A binder for this site on a DUF995 domain-containing protein from Hyphomicrobiales has to solve a mixed chemical problem. A tyrosine, a tryptophan and several aliphatic side chains offer nonpolar surface to bury, but they lie among arginines and an aspartate that need water or polar partners.

The target sequence is: MKHSIRDGGRAMSARYRQAAALLALGATLAGPAVAASMPEGELPGGTRVMTPAEIYTLYRDKDWRWSDGAGRMESRDRRFTARVDGENGRAWAEGRWRITWSGRMCLDASWHLDQGVFPNKTCFSHRIGDGTIYQKREPDGVWYVFRHAGGRKSDEARKLVSIEKPTAKTDDPTLASPVTQSPTQ

The starting minibinder, 88 residues long, is: MPEDKKEKKLVKKVIEAFWKKYGDADLSDPKERKKGKKYFKKMYVKHYLDAKGIKSVSEKGLKVLKEIGEIVFDEYLENIDSIKELLK

The two are predicted to dock like this:
Amino acid sequence: MKHSIRDGGRAMSARYRQAAALLALGATLAGPAVAASMPEGELPGGTRVMTPAEIYTLYRDKDWRWSDGAGRMESRDRRFTARVDGENGRAWAEGRWRITWSGRMCLDASWHLDQGVFPNKTCFSHRIGDGTIYQKREPDGVWYVFRHAGGRKSDEARKLVSIEKPTAKTDDPTLASPVTQSPTQ
Amino acid sequence: MPEDKKEKKLVKKVIEAFWKKYGDADLSDPKERKKGKKYFKKMYVKHYLDAKGIKSVSEKGLKVLKEIGEIVFDEYLENIDSIKELLK
């Protein structure tokens, strides 16, 4: 016996739960689900919080490909846009991506679903050590390797696909930073 | 020197230059805040280029550094006491 979710004490909740699940799924799709996970206290010694410059360089002008869509972090006004079309339906988002001194990048946007418009702010923490970037989705995610030193094809960071590639160091003076020294995309 | 220490040192210089010029400014005034932000971004670009030994940068490259400077400024204004402690 297969049942759709019934309208119980939360009659509007079926549509609301679908909206909430979609928003959580969007954050989960950007998260560590299949990547190697690490307990928070198990990060290698010598890791540090990524700086705002490093985080900006990592995410600027990238499409972050997810299993049912993508999010785009534009350098102009730090605009964030997204579209998803998955098992839980279609949604699109617009807002801003924000960076904190604590090493977080936050997707702060309004999500447009069939059920309505819902604000959502999903943050990711970043640490770096010996060229390896570690990420955790806040608040309850686990640390995982976002990008191995030197980069690997399986890295979640490979899902950050450049919208526009600078061709000269004078166009992107951060190209010498540890974050931008990954060999290829 | 680790990159986070380089960034902290860079930002300390920018903050020091900022307060030397805008230490008495009323940053609750949007006009003063806009002027202060513009100066802060200029100083961030200057000290970034000096710290990295970069002699020239294109208009696109200046835009990148100015955006990072704006992020740093906005975070600094929102968290003045916390950031002062972090940079000690």
């Amino acid at each position: 016996m297969k049942h759709s979710i019934r309208d119980g004490g939360r009659a509007m909740s079926a549509r609301y739960r679908q909206a909430a699940a979609l928003l959580a799924l969007g954050a989960t799709l950007a998260g560590p689900a299949v990547a190697a996970s690490m307990p928070e206290g198990e990060l290698p010694g010598g890791t540090r919080v990524m700086t705002p410059a490093e985080i900006y360089t990592l995410y600027r002008d990238k499409d972050w490909r997810w299993s049912d869509g993508a999010g785009r972090m534009e350098s102009r006004d730090r605009r964030f846009t997204a579209r998803v079309d998955g098992e839980n339906g279609r949604a699109w988002a617009e807002g801003r991506w924000r960076i904190t001194w604590s090493g977080r990048m936050c997707l702060d946007a309004s999500w447009h679903l069939d059920q309505g418009v819902f604000p959502n702010k999903t943050c990711f923490s970043h640490r770096i050590g010996d060229g390896t970037i570690y990420q955790k989705r806040e608040p309850d995610g686990v640390w995982y390797v976002f990008r191995h030193a030197g980069g690997r094809k399986s890295d979640e960071a490979r899902k950050l696909v450049s919208i526009e590639k600078p061709t000269a160091k004078t166009d992107d003076p951060t190209l010498a930073s540890p974050v931008t020294q990954s060999p290829t995309q | 020197m680790p990159e986070d220490k380089k960034e902290k040192k860079l930002v300390k210089k920018v903050i020091e230059a900022f307060w030397k010029k805008y230490g008495d400014a009323d940053l609750s005034d949007p006009k003063e805040r806009k002027k202060g932000k513009k100066y802060f971004k200029k100083m961030y670009v200057k000290h970034y280029l000096d710290a990295k030994g970069i002699k020239s940068v294109s208009e696109k490259g200046l835009k990148v550094l100015k955006e990072i400077g704006e992020i740093v400024f906005d975070e600094y204004l929102e968290n003045i006491d916390s950031i002062k402690e972090l940079l000690k």

All structures and binding outcomes here are predictions, with no measurements behind them. Each trial makes swaps in the best binder so far, called the reference. Target residues are labelled as such, and all others belong to the binder.

Trial 1 is D4E+G61N. Loop residue D4 forms a salt bridge with target R48, and G61 in helix 3 makes a backbone hydrogen bond with target D171. The pair is predicted to impair binding severely, and no reliable pose emerges. Asparagine may crowd a close backbone approach, though the longer acid could also contribute.

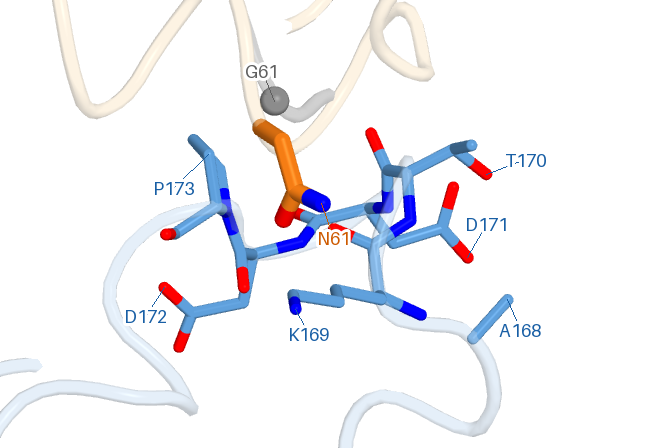
G61N is overlaid on the reference pose near target T170, D171 and P173, with the old side chain gray, the new orange and target residues blue. Dashes in these pictures mark polar contacts in a single prediction; some don't hold up in repeat predictions, and the text doesn't count them.

Trial 2, D4Q+Y48F, changes the same aspartate and a helix 2 tyrosine that grazes target P173 and T174. The predicted effect is strongly negative, leaving the binder's placement uncertain. Losing either the charge or the hydroxyl could be responsible.

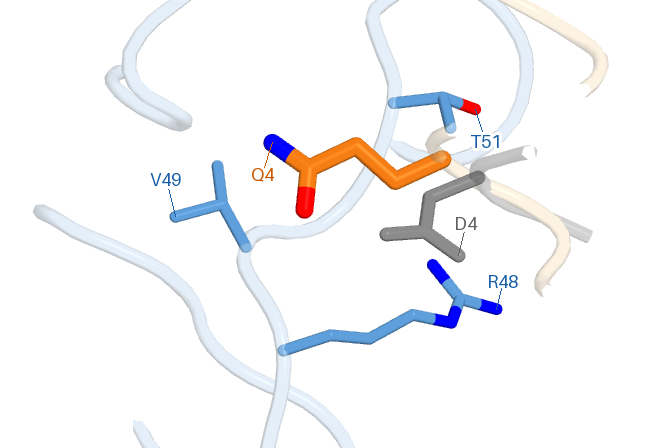
D4Q is shown beside target R48, V49 and T51.

Trial 3, I71V, shortens a helix 3 side chain resting against target Y56, R78 and I99. It is expected to enhance affinity greatly and becomes the reference. Valine keeps those partners while the binder shifts: V64 reaches target R60 and E67 hydrogen-bonds to target Y56, as contacts from V57 to target P173 and from the S58 backbone to target T170 lapse. Removing one carbon probably lets the helix settle more comfortably.

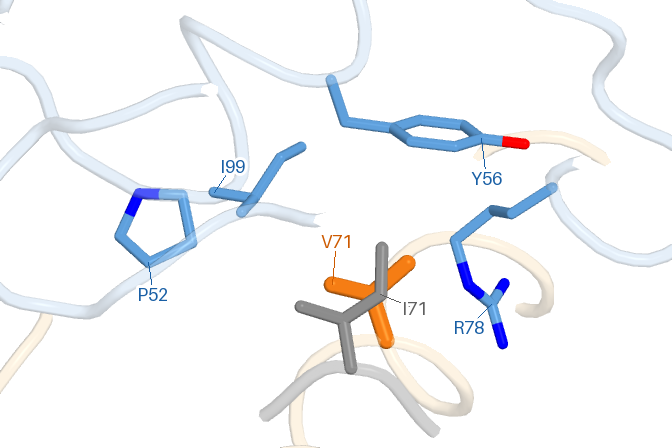
I71V appears among target P52, Y56, R78 and I99.

Trial 4, D50E+L62K, alters positions in helices 2 and 3 with no lasting target contact. Predicted binding is essentially unchanged, so the reference stays. Neither new side chain engages the target, which may explain the indifference.

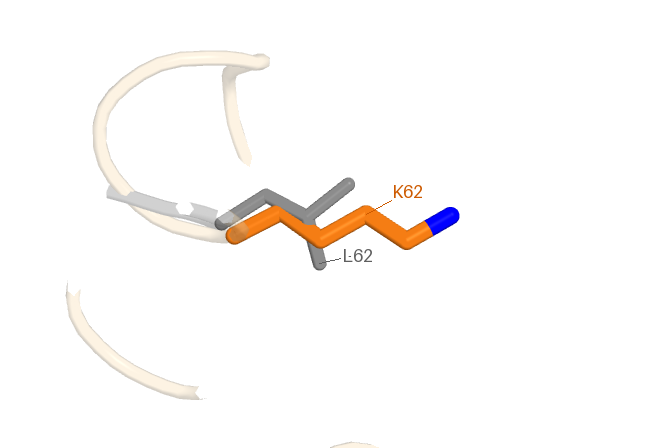
L62K is shown with no target residue close enough to draw.

Trial 5 is E7R+D74P. E7 in helix 1 lies against target T51 and W101, while D74 in helix 3 pairs with target R78. The combination is computed to be highly unfavorable and yields no dependable pose. Proline removes the salt-bridging acid and may distort the helix, but the charge reversal is also suspect.

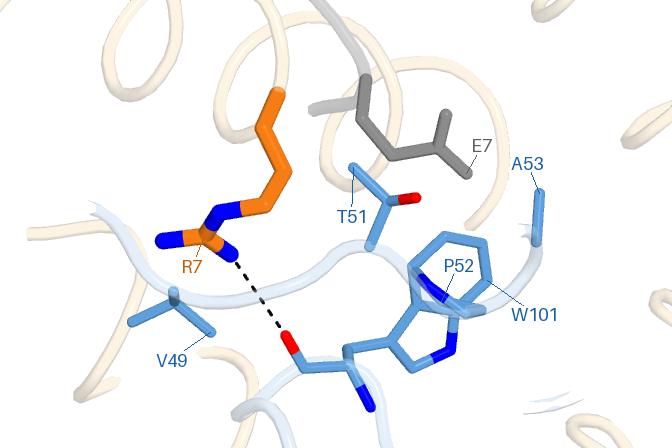
E7R is drawn with target T51, P52 and W101.

Trial 6, V64G+V71G, removes the side chains touching target R60 and target Y56, R78 and I99, respectively. This is expected to reduce affinity. The glycines only skim the surface, the binder moves, and E67 loses its hydrogen bond to target Y56 and salt bridge to target R60. Lost packing and a floppier helix are both plausible causes.

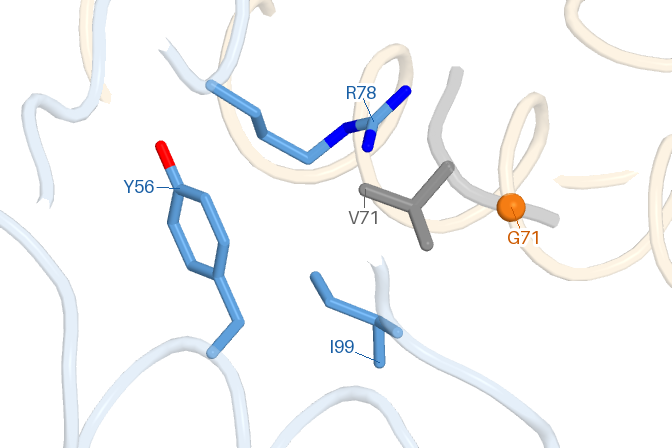
V71G is shown facing target Y56, R78 and I99.

Trial 7, E3D+E7K, changes loop residue E3, which touches target R48, along with E7 beside target T51 and W101. Binding is predicted to be greatly impaired, and the complex has no trustworthy arrangement. Both trials with a cation at position 7 thus fare badly, although neither tests it alone.

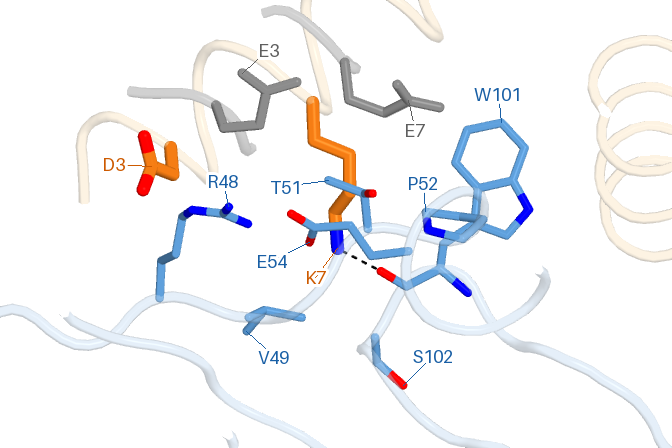
E3D+E7K appears with target R48, T51, E54 and W101.

Trial 8 is K60Y+V71Y. K60 in helix 3 sits near target R60 and forms salt bridges with target E164 and D171; V71 contacts target Y56, R78 and I99. The predicted effect is sharply negative. In a shifted pose, Y60 hydrogen-bonds to target R60 and E164, while Y71 bonds to the backbone of target I99 but leaves target Y56. The new bonds apparently cannot offset the lost salt bridges, the added bulk, or both.

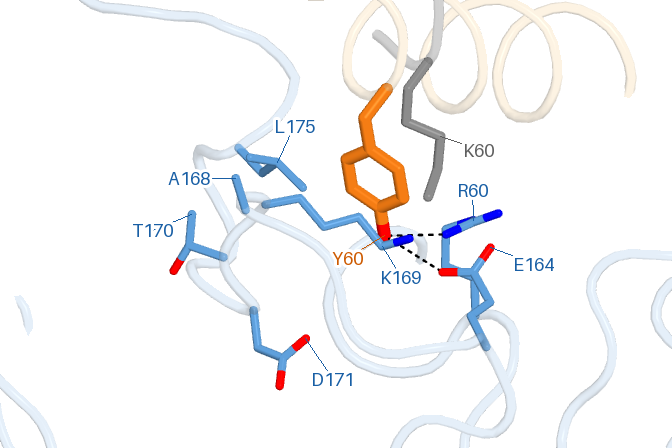
K60Y is shown near target R60, E164, K169 and D171.

Trial 9, D4S+Y48R, replaces an aspartate leaning on target R48 and a tyrosine now without a regular partner. It is computed to be unfavorable. Serine still touches target R48, and the binder's new arginine brushes target A53 and T174. A more positive binder may suit this arginine-bearing site poorly.

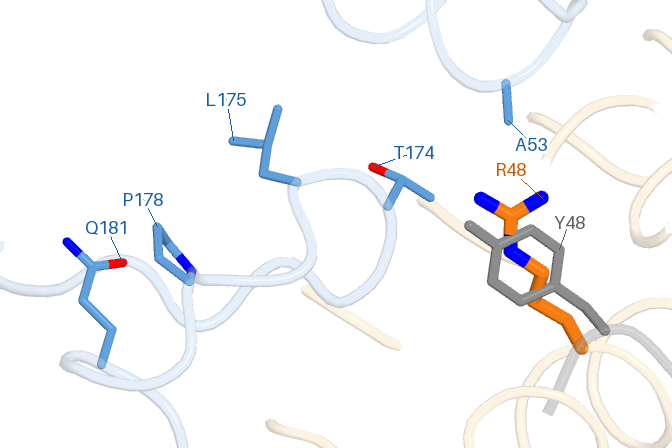
Y48R is drawn alongside target A53, T174 and L175.

Trial 10, K37L, changes a helix 2 residue that makes no sustained target contact. Expected affinity hardly moves, and the swap is not kept. Leucine likewise finds no partner.

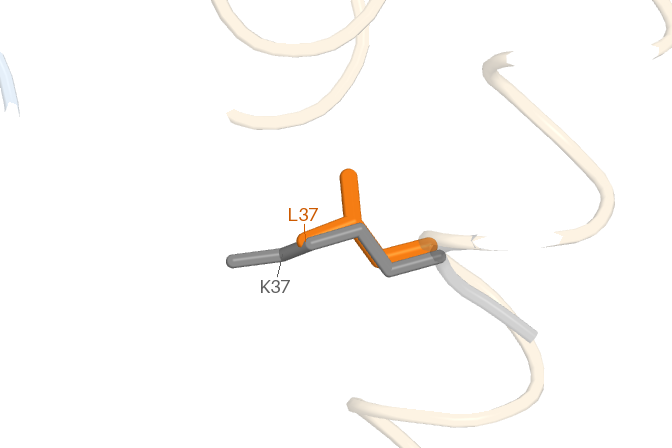
K37L is pictured without target residues, none being nearby.

Trial 11, E7D+E67D, shortens two acids: E7 against target T51 and W101, and E67 against target Y56 and R60. This is predicted to impair binding. The pose shifts, with D7 retaining only target T51, and D67 keeping target Y56 but losing the salt bridge. Since charge is conserved, reach probably matters at one or both positions.

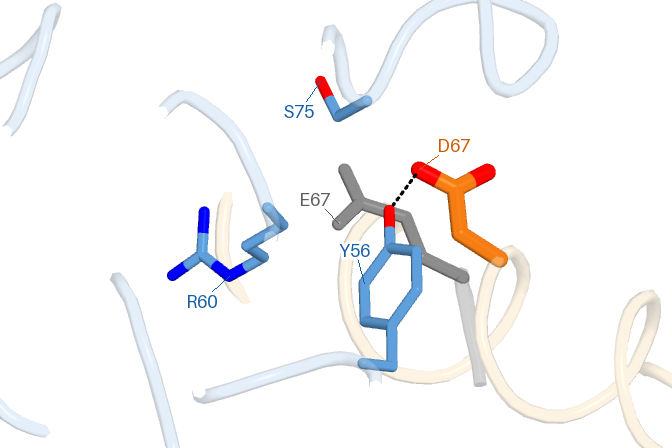
E67D appears with target Y56, R60 and S75.

Trial 12, W19E+L62K, changes residues in helices 1 and 3, neither consistently touching the target. The predicted effect is positive, making this the reference. The new side chains also lack partners, but M1 and P2 gain target W101 and E7 gains target P52, while D4 leaves target R48 and L86 leaves target W101. L62K made little difference alongside D50E, which hints at an indirect effect of W19E without isolating it.

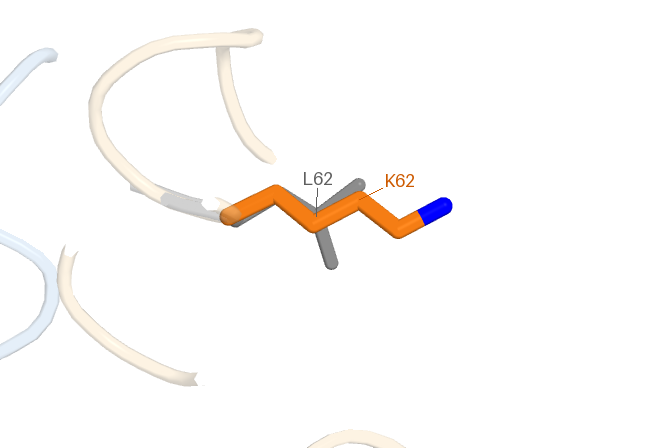
L62K is displayed with no target residue in drawing range.

Trial 13 is Y48N+E67W. Y48 now hydrogen-bonds to the backbone of target P173, and E67 links target Y56 and R60. The swaps are expected to reduce affinity drastically, and no credible pose results. Tryptophan cannot replace the carboxylate's salt bridge, and asparagine may be too short to replace tyrosine.

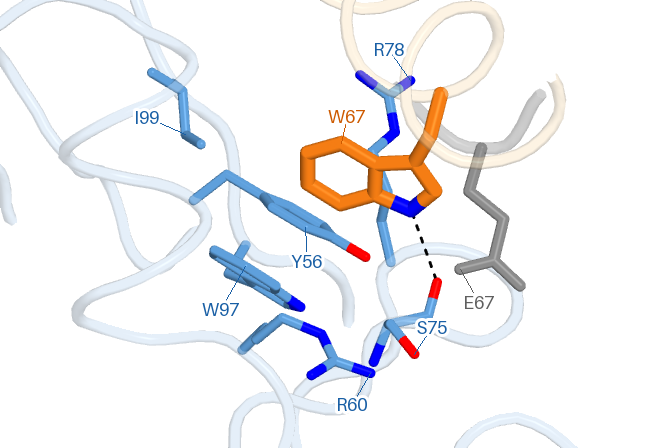
E67W is shown among target Y56, R60, R78 and I99.

Trial 14, K5P+K37L, replaces lysines in helices 1 and 2 that lack stable target contacts. It is computed to be favorable, and both swaps enter the reference. Neither new residue engages the target, yet I15 now meets target W101 and E75 hydrogen-bonds to it. Because K37L alone was neutral earlier, proline is the likelier contributor, perhaps by stiffening the start of helix 1.

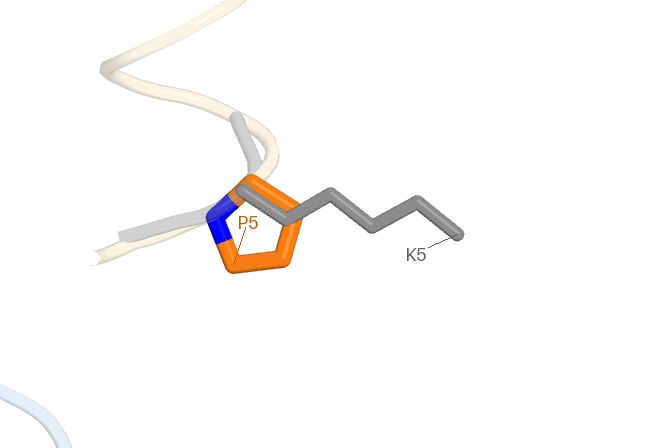
K5P is drawn with no target residue nearby.

Trial 15 is M1I+I68E. M1 lightly touches target W101, and I68 in helix 3 covers target A53 and Y56. The predicted effect is heavily negative, with no convincing placement. Burying a charge on that nonpolar patch is the probable cost, though M1I is not tested separately.

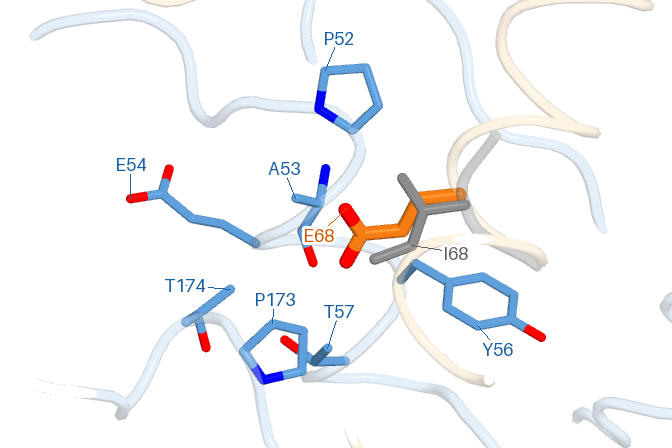
I68E is overlaid on the reference pose near target P52, A53, Y56 and T57.

The best design comes from trial 14 and carries K5P+W19E+K37L+L62K+I71V. It is predicted to bind far better than the start, with a confidently modelled interface.

Its sequence is: MPEDPKEKKLVKKVIEAFEKKYGDADLSDPKERKKGLKYFKKMYVKHYLDAKGIKSVSEKGKKVLKEIGEVVFDEYLENIDSIKELLK

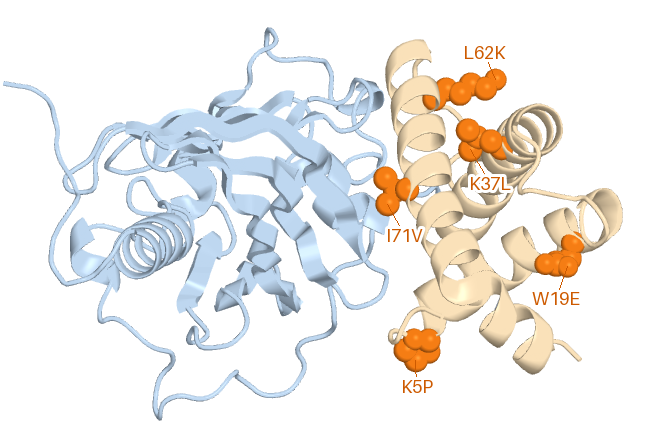
The final complex shows the target in pale blue and the binder in pale orange, with side chains that differ from the start as orange spheres.

For this target, the predictions favor a helix 3 face of modest aliphatic side chains. V64, I68 and V71 surround target Y56, and V72 meets target P52. The clearest preference is valine over isoleucine at position 71. Acids border this face: E67 reaches target Y56 and R60, D74 pairs with target R78, and E75 bonds to target W101. That tryptophan also gathers the nonpolar P2, V11, I15 and I83, while E7 lies along target T51 and P52. Swaps outside the interface appear able to refine these contacts.

The warnings are less certain because they come from paired swaps. The predictions disfavor cations at binder position 7, shorter acids at 7 and 67, aromatic bulk at 60, 67 or 71, charge at 68, and new glycines or prolines along the contact face of helix 3. Every trial changing D4 or Y48 also fares worse, so both are best retained.